A protein surface made largely of β-strands poses a double chemical problem: a binder must offer hydrogen-bond partners to exposed backbone while fitting side chains that range from oily to charged. The target here is a GrlR family regulatory protein from an unclassified Bradyrhizobium, and the binder is a 77-residue miniprotein with one strand and three helices. Every structure and outcome below is a computed prediction, with no laboratory measurement behind it.

Target sequence: MPGIHFTTVLSPIDDTDAPPPGTVGPEGIGNGLYSIHIRMLDGIDAGNTGVMMLQDGRIRGGDAFFDYVGAYTAANGRWKGELINREHTPAMGERPVFGGHEVGIGFSGTYDRDSAEGDATALVGKRSIRFKAVLRKLVEVEG

Starting binder: SKKVTLPFDSEKEYEIFLSFFIKLTNAKTLEEILKIILEAIKVLQEEEKKGVKGVSEQLFVLFRVFLNRMKEFAENF

Predicted starting complex, target first:
Amino acid sequence: MPGIHFTTVLSPIDDTDAPPPGTVGPEGIGNGLYSIHIRMLDGIDAGNTGVMMLQDGRIRGGDAFFDYVGAYTAANGRWKGELINREHTPAMGERPVFGGHEVGIGFSGTYDRDSAEGDATALVGKRSIRFKAVLRKLVEVEG
Amino acid sequence: SKKVTLPFDSEKEYEIFLSFFIKLTNAKTLEEILKIILEAIKVLQEEEKKGVKGVSEQLFVLFRVFLNRMKEFAENF
Repeated sequence: MPGIHFTTVLSPIDDTDAPPPGTVGPEGIGNGLYSIHIRMLDGIDAGNTGVMMLQDGRIRGGDAFFDYVGAYTAANGRWKGELINREHTPAMGERPVFGGHEVGIGFSGTYDRDSAEGDATALVGKRSIRFKAVLRKLVEVEG
Repeated sequence: SKKVTLPFDSEKEYEIFLSFFIKLTNAKTLEEILKIILEAIKVLQEEEKKGVKGVSEQLFVLFRVFLNRMKEFAENF
């Protein structure tokens, strides 16, 4: 039946500078749009929340200060990967979460059908910052 | 580029989606686009709990607009 429709044109997802997507096994982490909540290991929960898409080994997303571009592999309830956080909003008199405008992050952890967690290390100059991330699937995305 | 067509169960659901689409398209700062996408996720998930269909596809379109807007601001920063 005819109905109410909205039509638009989507630009392709930009893979420039993205790491190659990793392998996602048959029982791999589900494709979807996820919330991410970051907890620093040495401190109080910063309350920072972002959104990210996980799709076929690709990570795309962002938060109040950074966008995320990355890749992951996943199988047998375990996942690992890398991403680059790029500063997109300088705060006058405020610092980004990681103290830099582009930060490489390596992570590994576990997942189930609707959630994932990761132990992550951000490399900022000569320093490393460790934190934990908790992801919850908000919607399924078909591949 | 890809053409995407979204059906809606009612004019109400269309207007909710269209409001977020317009807000993301017209936002002036990156902080605004993050607030808008997070609100859209919250609102549309509540509609999904009420039985509204197609929410995943709606959020996917809004998320793609969000990514494009973030890239635009980063390139012009």

At the outset, the binder's strand pairs with the target's Ile4 to Leu10, and its helices cover the neighbouring surface. Each step is made from, and compared with, the parent sequence, meaning the best design so far.

Q: Which way does affinity for the target move with K2S and L6I?

A: Nowhere; it is predicted to stay about level. Both strand positions keep their backbone hydrogen bonds, to the target's Leu10 and Phe6 respectively. Such bonds need no particular side chain, which may explain the tolerance. The parent sequence stays.

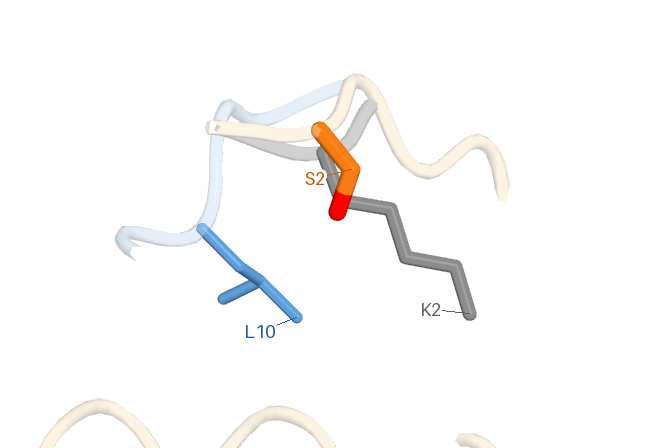
K2S beside the target's Leu10, with the old side chain gray, the new one orange and the target blue. In every panel, a dashed line is a polar contact in that particular model; the text goes by what most predictions agree on, which may be fewer bonds.

Q: Do S10I and F66Y weaken binding?

A: Yes, predicted binding falls sharply, and both are dropped. The binder's loop residue Ser10 only grazes the target's Ile4, as its Phe66 does the target's Val51 and Gly62. The variant cannot be placed reliably. Burying a tyrosine hydroxyl could be costly, but such faint contacts do not explain the loss.

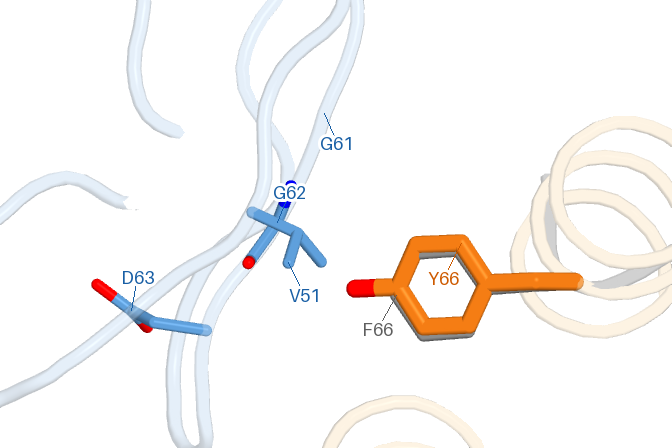
F66Y laid onto the parent's pose, near the target's Val51, Gly61, Gly62 and Asp63.

Q: Do K2E and A74R damage binding?

A: They don't; modelled binding improves greatly. Position 2 keeps its backbone bond to the target's Leu10. In helix 3, Ala74 has no lasting partner, whereas Arg74 forms salt bridges with the target's Asp14 and Asp67 and lies against its His88 and like-charged Arg86. Elsewhere, the binder's Phe21 gains the target's Thr8, and the binder's Lys71 loses its bridge to Asp14. The new charge pairs are a plausible cause, though this step does not separate the changes. Both enter the parent sequence.

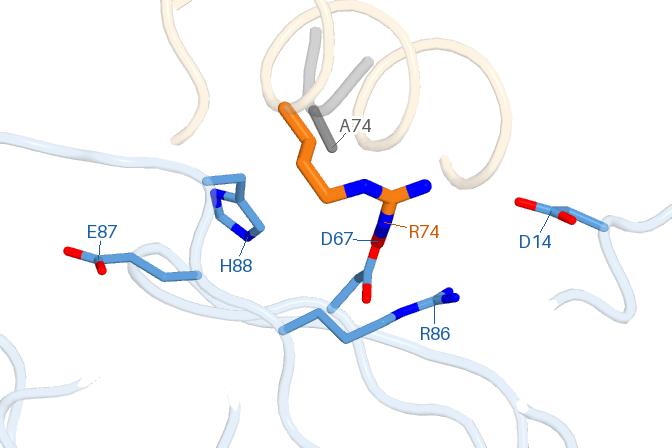
A74R among the target's Asp14, Asp67, Arg86 and His88.

Q: Is the combination F21I, L34R and I41E deleterious?

A: Yes, severely so in the prediction, and it is discarded. In the parent, Phe21 covers the target's Phe6 and Thr8, Leu34 meets the target's Gly50 and Asp63, and Ile41 meets the target's Leu138. No dependable bound arrangement emerges for the variant. Removing a ring while charging two packing positions probably disrupts the fit, but no single change can be blamed.

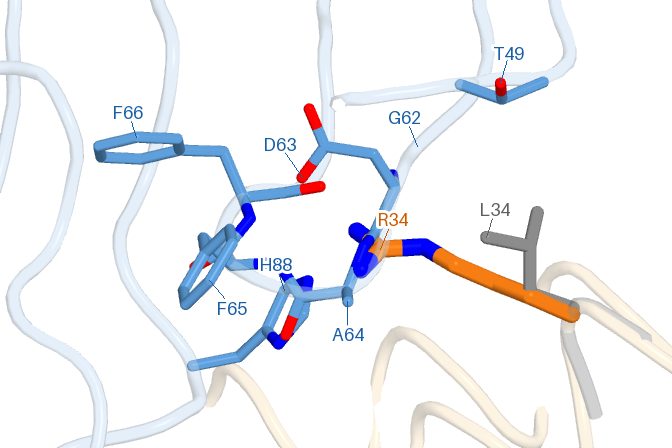
L34R laid onto the parent's pose, near the target's Thr49, Asp63, Ala64 and His88.

Q: What is the net effect of Y14P and L30F?

A: A large net loss in computed binding, so neither is kept. The parent's Tyr14 rests on the target's Ile4 and Phe6, and its Leu30 on the target's His88; the variant's placement is uncertain. Proline lacks the backbone NH that a helix uses and may distort helix 1, although the bulkier residue at 30 could also contribute.

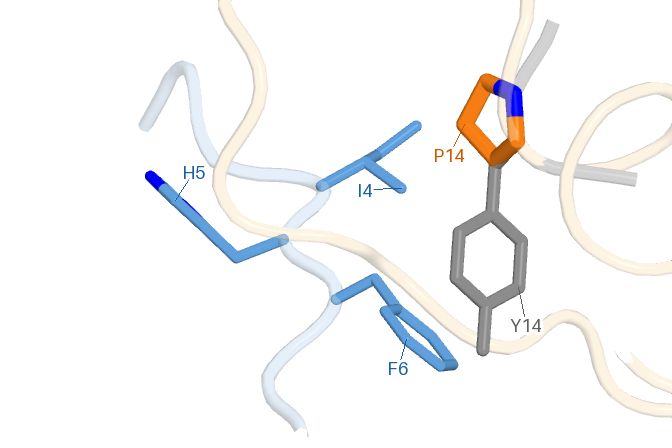
Y14P laid onto the parent's pose, beside the target's Ile4, His5 and Phe6.

Q: In which direction does I41V move affinity?

A: Expected affinity stays put. Valine is one carbon smaller, yet it still reaches the target's Leu138 from helix 2. A few contacts shift elsewhere, but this position seems content with either branched nonpolar residue. The parent sequence retains Ile41.

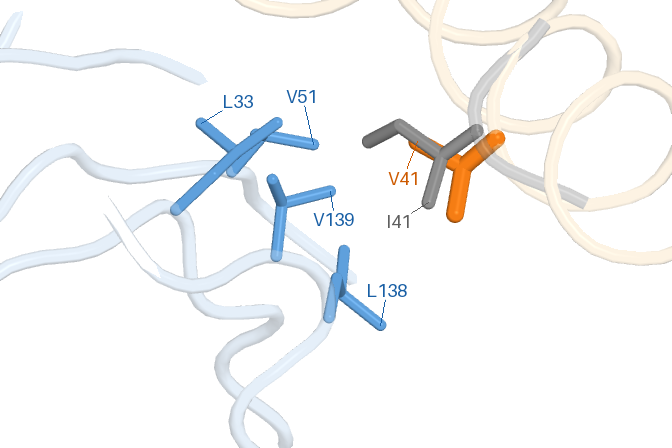
I41V with the target's Leu33, Val51, Leu138 and Val139.

Q: Do L18K and F60L weaken binding?

A: No, they are predicted to strengthen it, and both are carried forward. The binder's Lys18 touches the target's Phe6 as leucine does, presumably through its hydrocarbon stem. Phe60 contacts the target's Met53 and Val141, while Leu60 here keeps only Val141. The binder's Tyr14, Gln45 and Phe77 gain packing with the target's His5, Leu138 and His101 respectively, so the benefit may come from a broader settling of the interface.

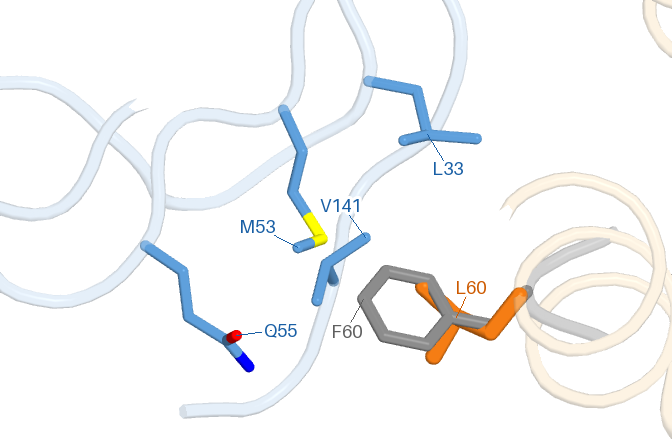
F60L with the target's Leu33, Met53, Gln55 and Val141.

Q: Is binding damaged by E2K, Y14V and M70D?

A: It is; predicted binding suffers badly, and the parent sequence stands. The parent's Glu2 pairs with the backbone of the target's Leu10, its Tyr14 spans the target's Ile4 to Phe6, and its Met70 lies on the target's Gly62 and Asp67. The variant yields no trustworthy complex. An aspartate near Asp67 may be repelled, and valine offers much less surface than tyrosine; either could matter.

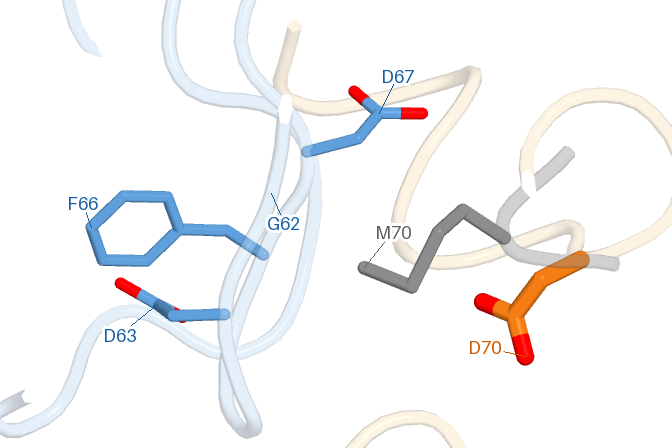
M70D laid onto the parent's pose, near the target's Gly62, Asp63, Phe66 and Asp67.

Q: Are P7S, L30P and L59V deleterious together?

A: No; they are computed to be advantageous. Pro7 only brushes the target's strand, whereas Ser7 hydrogen-bonds to its His5. Pro30 keeps the target's His88 and adds its Ala64, and Val59 keeps the target's Val139 and adds its Leu33. The binder's Phe73 also reaches His88, while a few other contacts lapse. Serine generally suits a strand better than proline does, but the credit belongs to the trio, which joins the parent sequence.

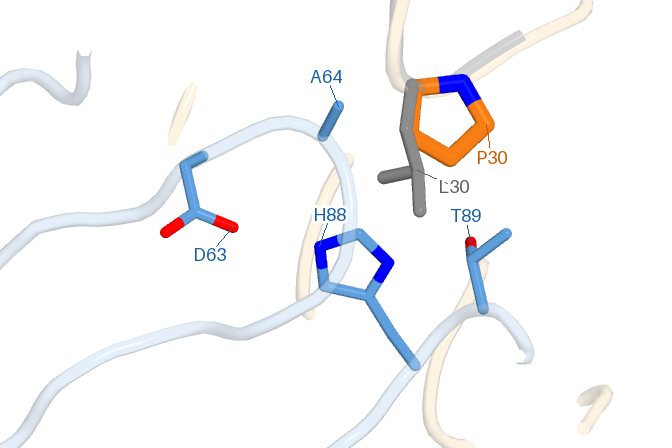
L30P with the target's Asp63, Ala64, His88 and Thr89.

Q: What net effect follows from E31I and F77Q?

A: Essentially none is predicted, and neither is adopted. Position 31 stays at the fringe of the target's Ala64. The binder's terminal Phe77 lies across the target's Glu87 to Pro90 and His101, while Gln77 keeps His88 and hydrogen-bonds to the backbone of Glu87. That polar bond may make up for the lost packing.

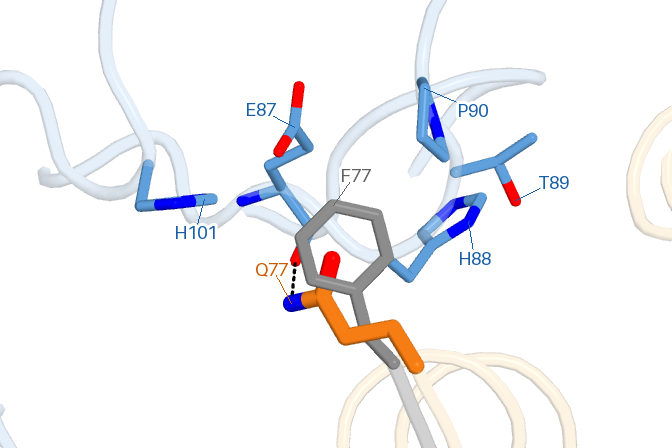
F77Q with the target's Glu87, His88, Thr89, Pro90 and His101.

Q: Where does affinity go with S10F and L34K?

A: Steeply downward in the model, so both are left behind. The parent's Ser10 skims the target's Ile4, and its Leu34 sits against the target's Gly50 and Asp63. Neither replacement holds a consistent contact, and the binder's Phe8, Tyr14 and Leu67 lose packing too. Both positions figure in earlier large losses, always with other changes, so the cause is unresolved. A nearby aspartate evidently does not guarantee lysine a salt bridge.

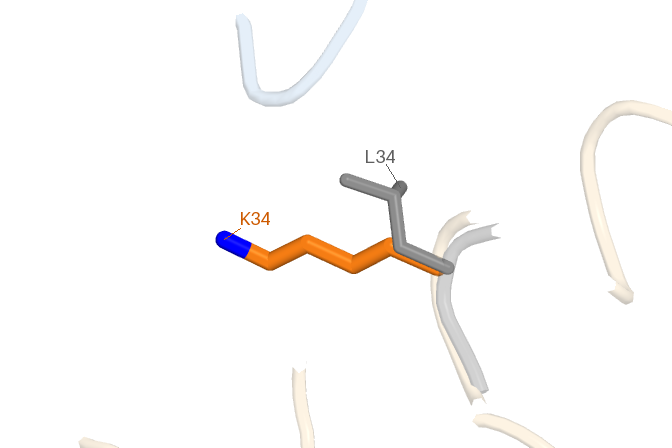
L34K, with the parent binder laid onto the variant's pose.

Q: Do S7D and F73Y weaken binding?

A: No, predicted binding looks unaffected. Asp7 preserves serine's hydrogen bond to the target's His5, and Tyr73 meets the target's His88 as phenylalanine does. Each seems able to do its predecessor's job. The binder's Arg74 regains a salt bridge to the target's Asp14 without evident benefit, and the parent sequence is unchanged.

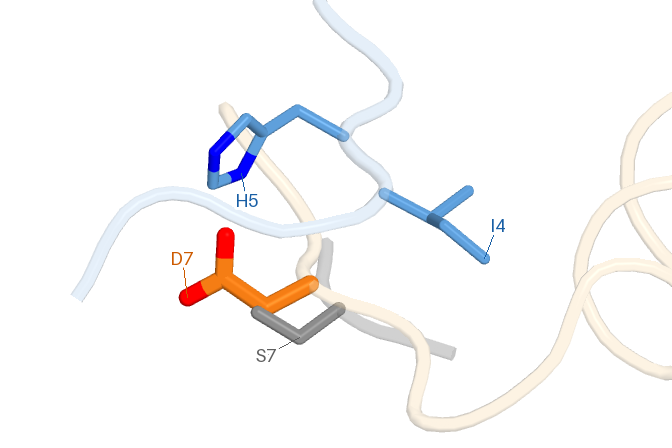
S7D beside the target's Ile4 and His5.

Q: Does K3E damage binding?

A: It doesn't; computed binding is stable. Lysine and glutamate both lean on the target's Thr7, suggesting that this strand contact cares little about the sign of the charge. Lys3 stays in the parent sequence.

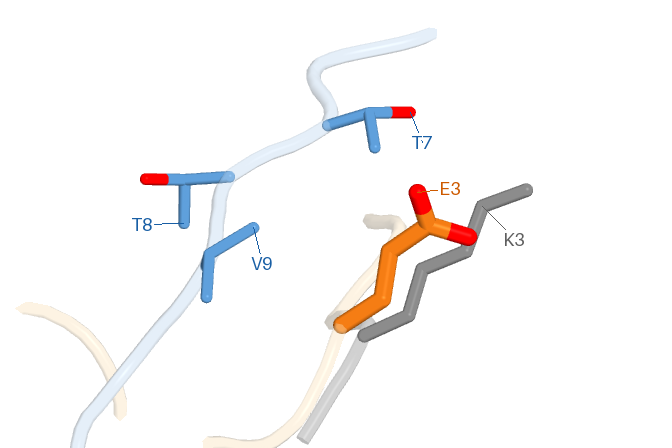
K3E beside the target's Thr7, Thr8 and Val9.

Q: Is the pair E2K and F73L deleterious?

A: No, it is predicted to be neutral, and it is not kept. Lys2 maintains the backbone bond to the target's Leu10, and Leu73 maintains contact with the target's His88 without needing a ring. Since restoring lysine has no apparent cost here, the earlier gain from K2E with A74R probably owes more to the arginine.

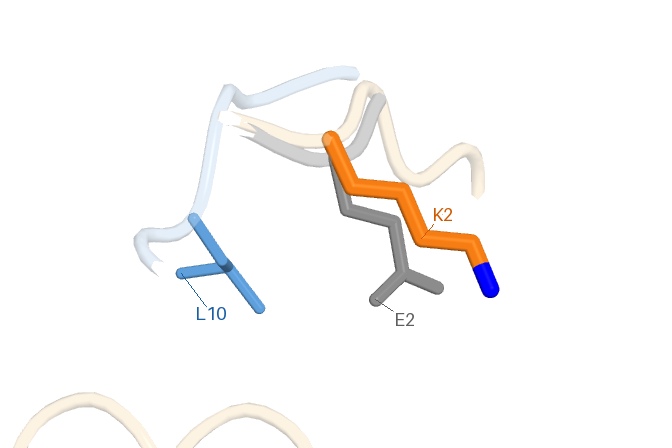
E2K beside the target's Leu10.

Q: What is the net effect when the parent sequence takes V4H and R74H?

A: A net loss in expected binding, so both are rejected. His4 retains valine's backbone bond to the target's Thr8 and its packing against the target's Leu10. His74 still touches the target's Arg86 but lacks arginine's contact with the target's His88 and bridge to its Asp67. Histidine is shorter and mostly uncharged, which makes position 74 the likelier cause.

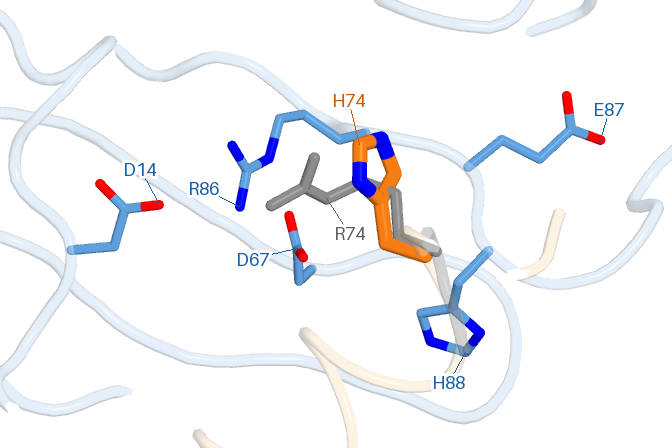
R74H among the target's Asp14, Asp67, Arg86 and His88.

Q: Which way does affinity move with R74M alone?

A: Downward, by prediction, and Arg74 stays. Methionine preserves the packing against the target's Arg86 and His88 and even removes the like-charge pairing with Arg86, but it cannot form the salt bridge to the target's Asp67. This isolated change suggests that the bridge is worth more than the nearby repulsion costs.

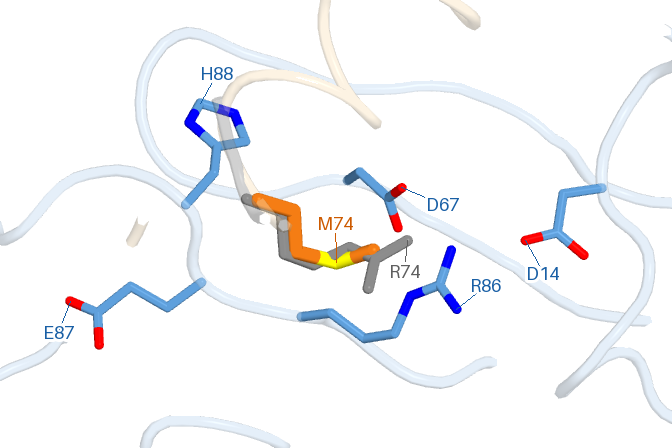
R74M among the target's Asp14, Asp67, Arg86 and His88.

Q: Does I37F weaken binding?

A: No, it strengthens modelled binding and is kept. From helix 2, Ile37 scarcely reaches the target's Val51, whereas Phe37 presses against both that residue and the target's Leu33. The larger ring probably fills spare room over this hydrophobic patch. Among other adjustments, the binder's Phe66 takes over from its Phe63 in contacting Val51.

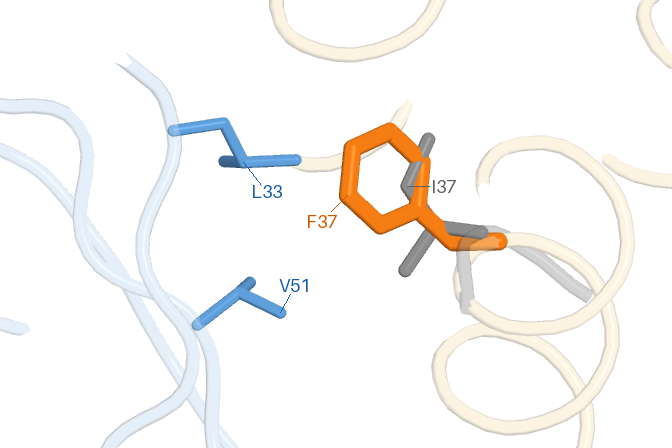
I37F with the target's Leu33 and Val51.

The best design overall carries K2E, P7S, L18K, L30P, I37F, L59V, F60L and A74R. Its interface is modelled with confidence, and it is predicted to bind far better than the starting design.

Final binder: SEKVTLSFDSEKEYEIFKSFFIKLTNAKTPEEILKIFLEAIKVLQEEEKKGVKGVSEQVLVLFRVFLNRMKEFRENF

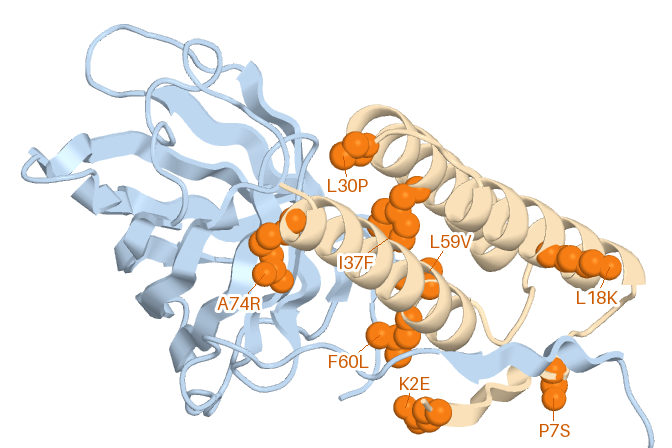
The whole final complex, with the target pale blue, the binder pale orange and side chains that differ from the start as orange spheres.

For this target, the predictions favor a binder strand whose positions 2, 4, 6 and 8 pair with the backbone of the target's Leu10, Thr8, Phe6 and Ile4. Either charge is tolerated at binder positions 2 and 3, and serine or aspartate at 7 can hydrogen-bond to the target's His5. Alongside, the binder's aromatic Tyr14, Phe17 and Phe21 gather around the target's Phe6.

Over the target's Leu33, Val51, Met53, Leu138, Val139 and Val141, they favor nonpolar side chains at binder positions 37, 38, 41, 59, 60, 63 and 66, with the clearest evidence for phenylalanine at 37. At 74 they favor arginine, long and positive enough to pair with the target's Asp67, over histidine or methionine. Binder positions 73 and 77 allow more variety.

The predictions argue against charges at the binder's packing positions 34, 41 and 70, loss of the rings at 14 and 21, bulky nonpolar residues at 10, and tyrosine at 66. Each of those warnings comes from changes made in combination, so none is established for its position alone.